# A helical minibinder against a bacterial response regulator

The target is a bacterial response regulator, possibly just one domain of it: MDGFIHVRLDKSTLMIEPKLPDMPPSVLLVEDEPALREMITMLLEDLGAAVTALATADEGIAMLRLQPWSLVITDVRTPGVSTGLNLAWIARKELPDTDVIVSSGYHPEMSEALPQGIHFLQKPWPLERFIECVKPYLMQDVDQRPAA

The starting binder is an 86-residue miniprotein: SSRRRRRIRRRMIEEVLRILRKLGFSPRSVRLIRRFLERRAGGDVSPDELLETAFRLLRNFGNPDTREILFELLFALMEKYREEEE

The site is built around a target helix carrying Ala35, Leu36, Met39, Met42 and Leu43, with Trp125, Leu127 and Ile131 alongside. The target's acidic Glu33, Glu38, Asp46 and Glu128 border this greasy patch. The binder covers it with Leu32, Ile33 and Phe36 from helix 2 and Leu57, Asn60 and Phe61 from helix 3, while its arginines meet the rim.

All structures and outcomes here are computed, and none has been tested at the bench. Each design is made from the best one so far, the incumbent, and compared with it.

## The Trp125 edge and the helix 1 scaffold

What F61M does, basically, is give predicted binding a large boost. The binder's Phe61 lies against the target's Leu36, Met39, Trp125 and Leu127, whereas methionine keeps just the last two. Next door, the binder's Gly62 gains a backbone hydrogen bond to Trp125. A flexible side chain may let this edge settle more comfortably than a rigid ring does. This design becomes the incumbent.

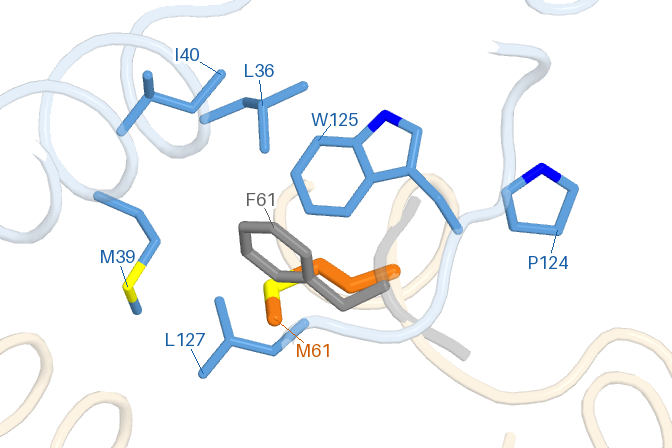
F61M, with the old side chain in gray, the new one in orange and target residues, including Leu36, Met39, Trp125 and Leu127, in blue. Throughout, dashed lines are the polar contacts of just the one model drawn; the text counts only contacts that most of the models share.

With L20F, affinity for the target is expected to fall sharply. Position 20, in binder helix 1, has no lasting contact with the target as either residue. Yet the binder's Ile33 leaves target Met39 and the Gly62 hydrogen bond disappears, so the larger ring may be disturbing the fold that presents the binding face. Leu20 stays.

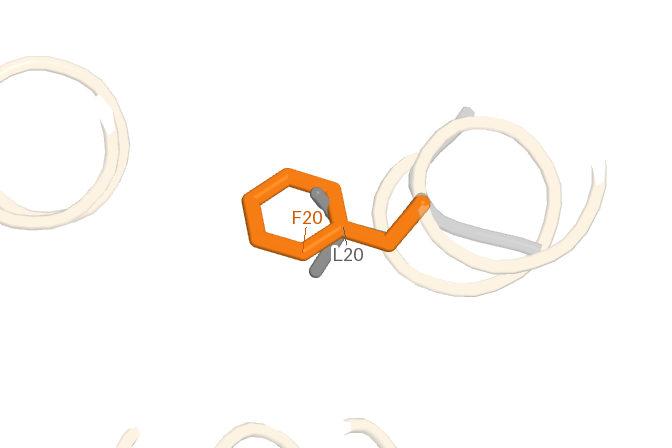
L20F, with no target residue near enough to be drawn.

## Helix 2 and the Met42 face

In the R39N variant, the modelled interaction is greatly weakened. The binder's Arg39 pairs with target Glu38 and rests against Met42, but with asparagine the binder has no reliable placement at all. Asparagine is uncharged, short and poor at forming helices, and any of these could matter. The incumbent keeps its arginine.

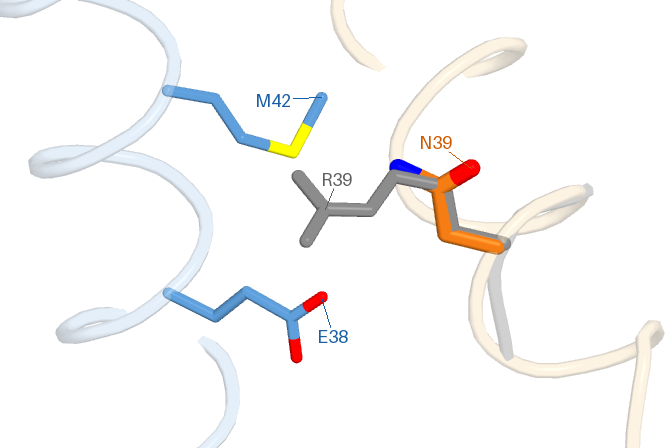
R39N laid onto the incumbent's pose, beside target Glu38 and Met42.

Here is the call for L32I with R56I: predicted binding is far down. The binder's Leu32 reaches target Met39, Met42, Leu43 and Leu127, while isoleucine, which branches closer to the backbone, reaches only Leu43. On helix 3, Ile56 still touches target Glu33 but offers it no charge. The binder also loses Arg35's packing on Met42 and the Gly62 hydrogen bond. Either substitution could be responsible, and neither is kept.

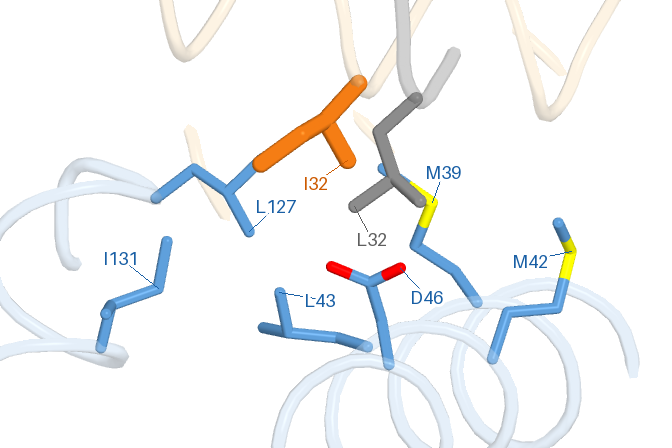
L32I among target Met39, Met42, Leu43 and Leu127.

R35K is predicted to bind less well than the incumbent. At this helix 2 position, lysine preserves both the salt bridge to target Asp46 and the packing against Met42, although the binder's Leu32 slips off Met42. Charge alone seems insufficient, and arginine's broad guanidinium group may hold the local geometry better. Arg35 remains.

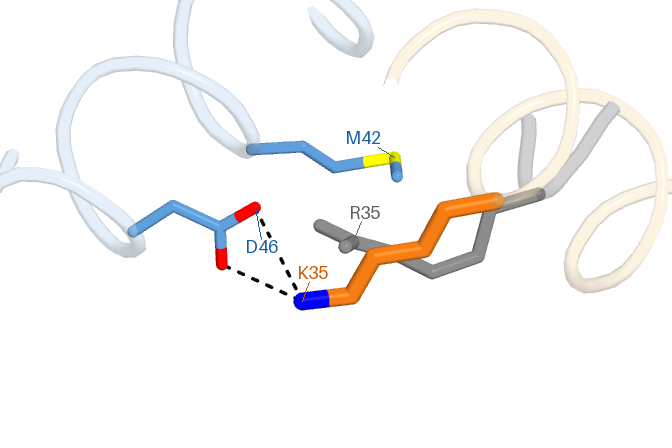
R35K next to target Met42 and Asp46.

## Helix 4, away from the site

What I69P and E83R do together is leave predicted binding about where it was. Both lie in binder helix 4, and neither holds a contact with the target before or after. A helical proline and a charge reversal might look disruptive, but the model tolerates the pair. With nothing gained, it is not carried forward.

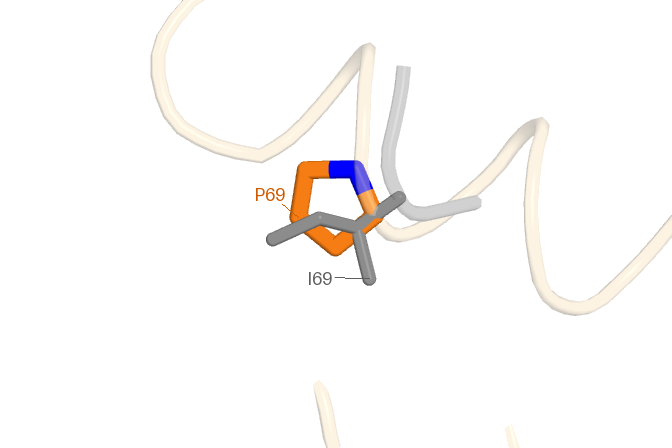
I69P, with no target residue within drawing distance.

## The hydrophobic patch and its acidic rim

Given L32M with T53F, predicted affinity drops steeply. The binder's Met32 touches the same four target residues as leucine: Met39, Met42, Leu43 and Leu127. Position 53, on helix 3, only grazes target Ala35 as either threonine or phenylalanine. The contacts do not explain the loss, and the two substitutions cannot be separated. Both are dropped.

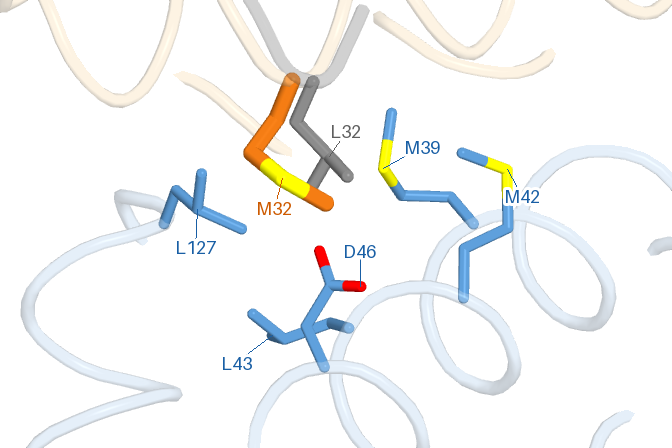
L32M with target Met39, Met42, Leu43 and Leu127 around it.

In the R56K variant, the computed interaction is essentially preserved. Lysine lies against target Glu33 just as the binder's Arg56 does. Either long, positive side chain appears to suit this acidic loop residue, so arginine is more replaceable here than at binder position 35. The incumbent is unchanged.

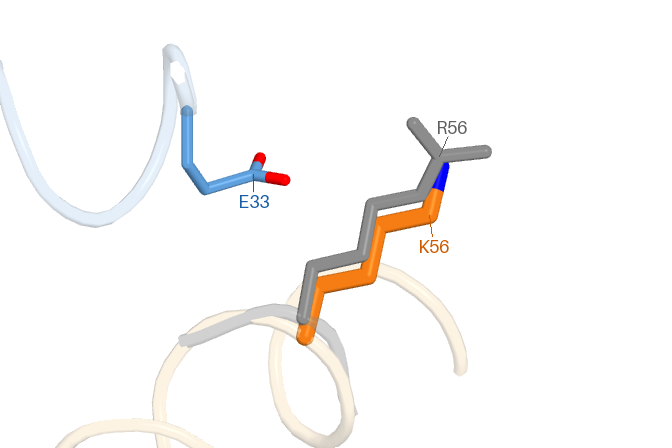
R56K alongside target Glu33.

For R39M with R56L, the prediction is that binding is heavily down. The binder gives up Arg39, which meets target Glu38 and Met42, and Arg56, which meets Glu33, and the model finds no convincing pose. Putting two hydrophobic side chains opposite carboxylates is a plausible cause, though this design cannot apportion the blame. It is set aside.

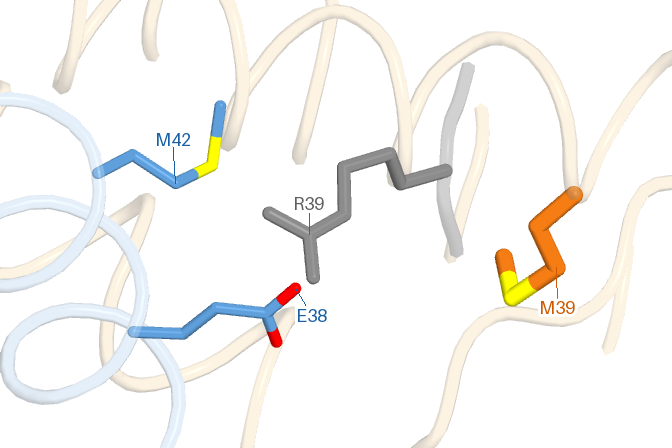
R39M superposed on the incumbent's pose, near target Glu38 and Met42.

L57I is expected to bind about as well as the incumbent. The binder's Leu57 covers target Ala35, Leu36 and Met39, and isoleucine retains the latter two. The Gly62 hydrogen bond also goes, at no evident cost, so that bond alone is a poor guide to the outcome. Leu57 is retained.

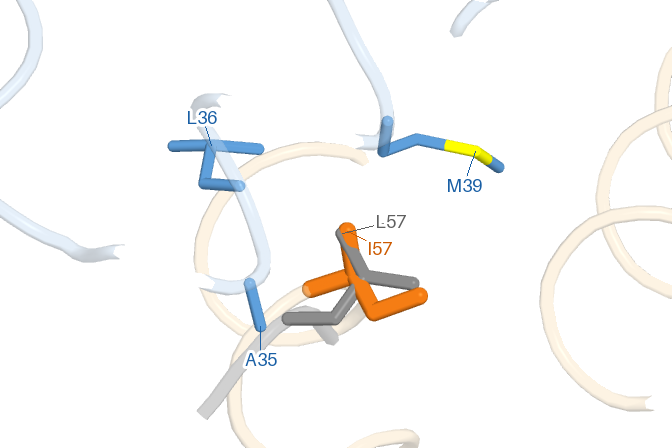
L57I facing target Ala35, Leu36 and Met39.

The basic effect of R35E is a large cut in predicted binding. The binder's Arg35 pairs with target Asp46 and leans on Met42, whereas the glutamate variant cannot be placed with confidence. Repulsion from Asp46 is the natural inference, and it fits the milder penalty for lysine, which keeps the charge. The substitution is rejected.

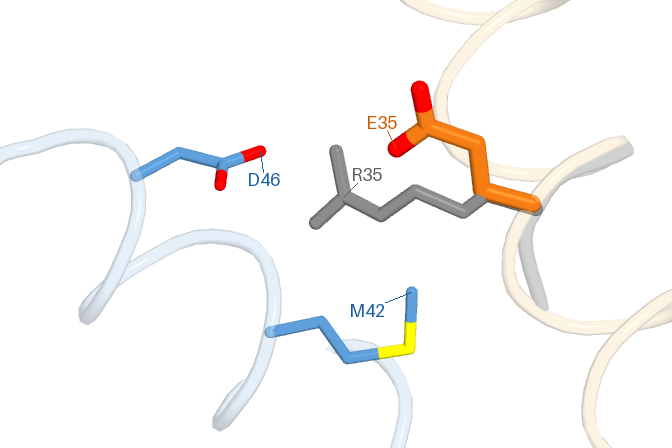
R35E overlaid on the incumbent's pose, by target Met42 and Asp46.

With R56L alone, affinity is expected to decrease a great deal. Leucine still touches target Glu33, and elsewhere the binder's Ser26 gains packing on target Glu128 while the Gly62 hydrogen bond is lost. Since lysine is tolerated, position 56 seems to need a positive or at least polar tip. This substitution could by itself account for the earlier loss with R39M, and it is not kept.

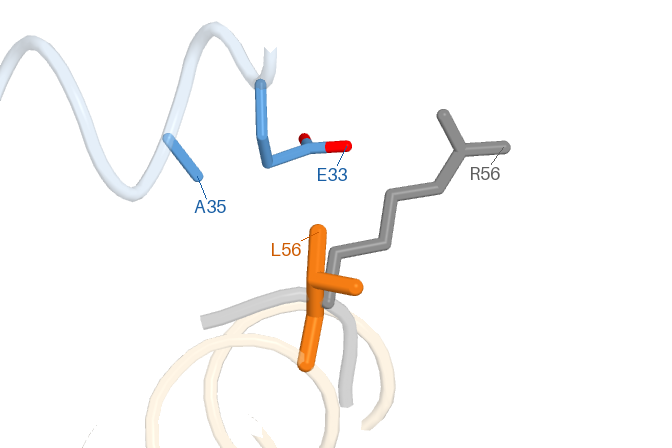
R56L close to target Glu33 and Ala35.

## The loop opposite Pro124

In the variant combining G62T and L73E, the modelled interaction is strengthened. In the binder loop after helix 3, Gly62's backbone bond to target Trp125 gives way to a glancing contact between Thr62 and target Pro124. Position 73, in helix 4, makes no persistent contact as leucine or glutamate. The binder's Ile33 also leaves target Met39, and its Met61 leaves Trp125. These contacts do not account for the gain, and neither substitution can be credited alone. Both enter the new incumbent.

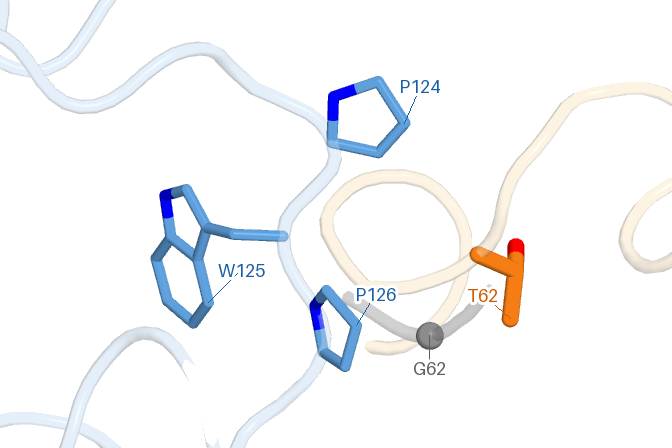
G62T opposite target Pro124, Trp125 and Pro126.

## Polar contacts around the patch

The call for R35K with T53R is that predicted binding is sharply down. This time the binder's Lys35 keeps target Met42 but makes no salt bridge to Asp46, and Arg53 loses threonine's faint contact with target Ala35. The binder's Leu32 comes off Met39 and Met42, and a like-charge approach between binder Arg28 and target Lys135 disappears. R35K was already unfavorable in the previous incumbent, so the share due to T53R is uncertain. Neither is adopted.

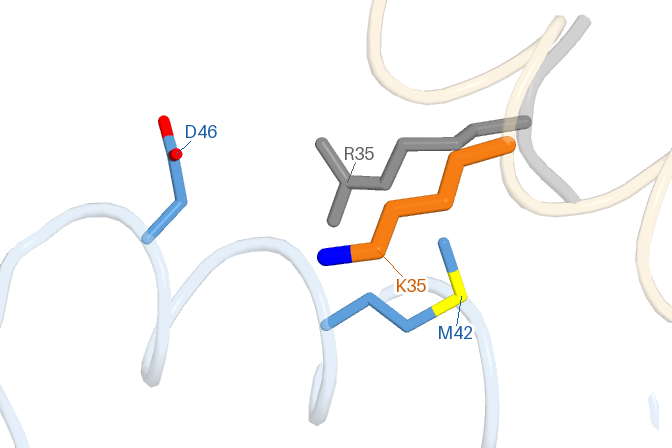
R35K in relation to target Met42 and Asp46.

N60V is predicted to bind more weakly than the incumbent. The binder's Asn60, on helix 3, packs against target Leu36 and makes a backbone hydrogen bond with Trp125. Valine keeps both and adds packing against target Lys123 and Trp125, so more contact does not mean a better prediction. A β-branched residue may be awkward near the end of this helix. Asn60 stays.

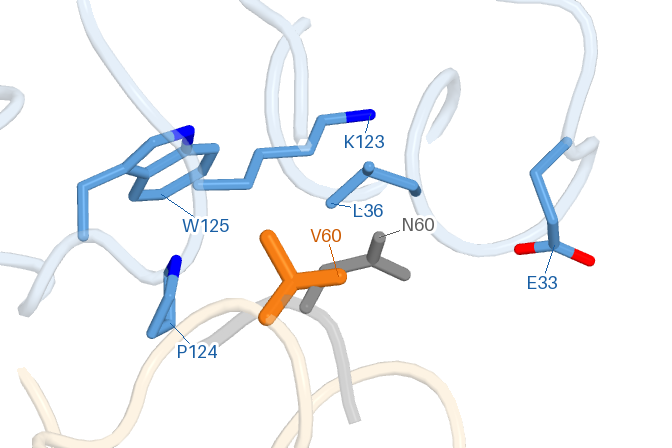
N60V near target Leu36, Lys123 and Trp125.

What R39Q does, in essence, is leave expected binding as it was. In this incumbent the binder's Arg39 simply rests on target Met42, and glutamine does the same. Charge therefore looks dispensable here. The contrast with asparagine suggests that reach or helix preference matters, although asparagine was tried in an earlier background. Arg39 is carried on.

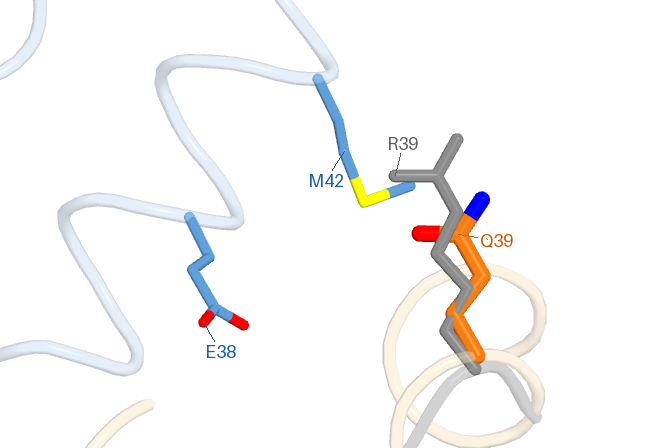
R39Q beside target Glu38 and Met42.

With R40N, affinity for the target is expected to increase. On binder helix 2, Arg40's salt bridge to target Glu38 becomes a hydrogen bond from asparagine. The binder's Arg28 gains a salt bridge to target Glu128 as its Ser29 loses a hydrogen bond there, and its Ile33 regains target Met39 as Met61 lets go. The shorter side chain may allow helix 2 to seat itself better. This design becomes the incumbent.

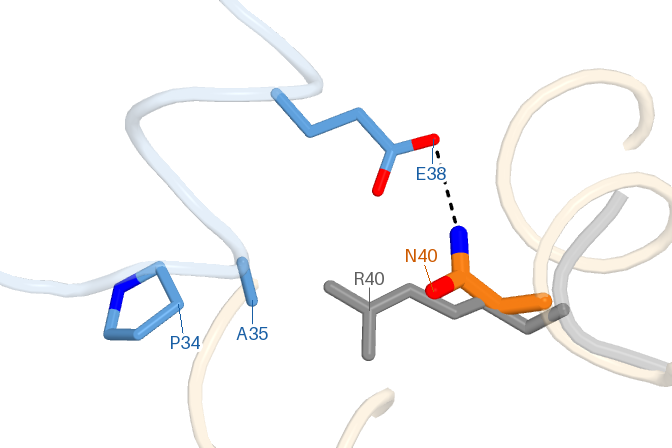
R40N with target Pro34, Ala35 and Glu38.

## The complex as a whole

The best design overall carries F61M, G62T, L73E and R40N. It has a confidently modelled interface and is predicted to bind far better than the starting binder.

Its sequence is: SSRRRRRIRRRMIEEVLRILRKLGFSPRSVRLIRRFLERNAGGDVSPDELLETAFRLLRNMTNPDTREILFEELFALMEKYREEEE

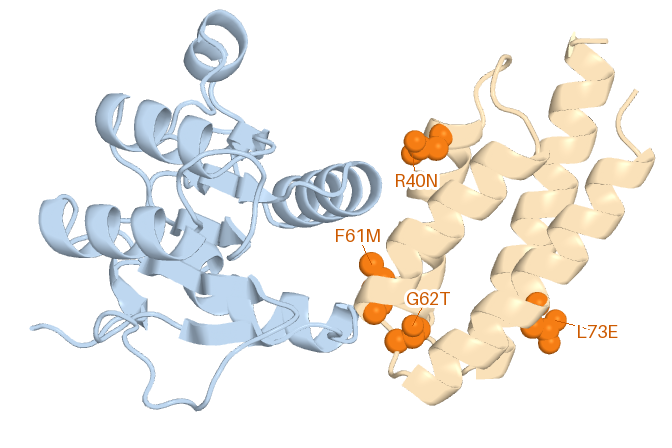
The final complex, with the target in pale blue, the binder in pale orange and the side chains that differ from the start as orange spheres.

## What this target wants

The predictions favor a hydrophobic center, with binder Leu32, Ile33, Phe36 and Leu57 covering the target's Leu36, Met39, Met42, Leu43 and Leu127. Isoleucine serves at 57. Leucine is the safest choice at 32, though its alternatives were tried only in pairs, and Ile33 and Phe36 were never varied. Near target Trp125, asparagine is preferred to valine at binder position 60, and methionine to phenylalanine at 61, even though Met61 ends up without a steady contact. Thr62 and Glu73 are supported only as a pair.

At the rim, the predictions favor binder arginine at 35 for target Asp46, and arginine or lysine at 56 for Glu33. Position 39 takes a long polar side chain, arginine or glutamine, over target Met42, and asparagine at 40 suits Glu38. The binder's Ser26 and Arg28 hold the far edge at target Glu128 and Ile131. The predictions argue against glutamate or even lysine at binder position 35, leucine at 56, asparagine at 39, and phenylalanine at 20, which is costly despite lying away from the target.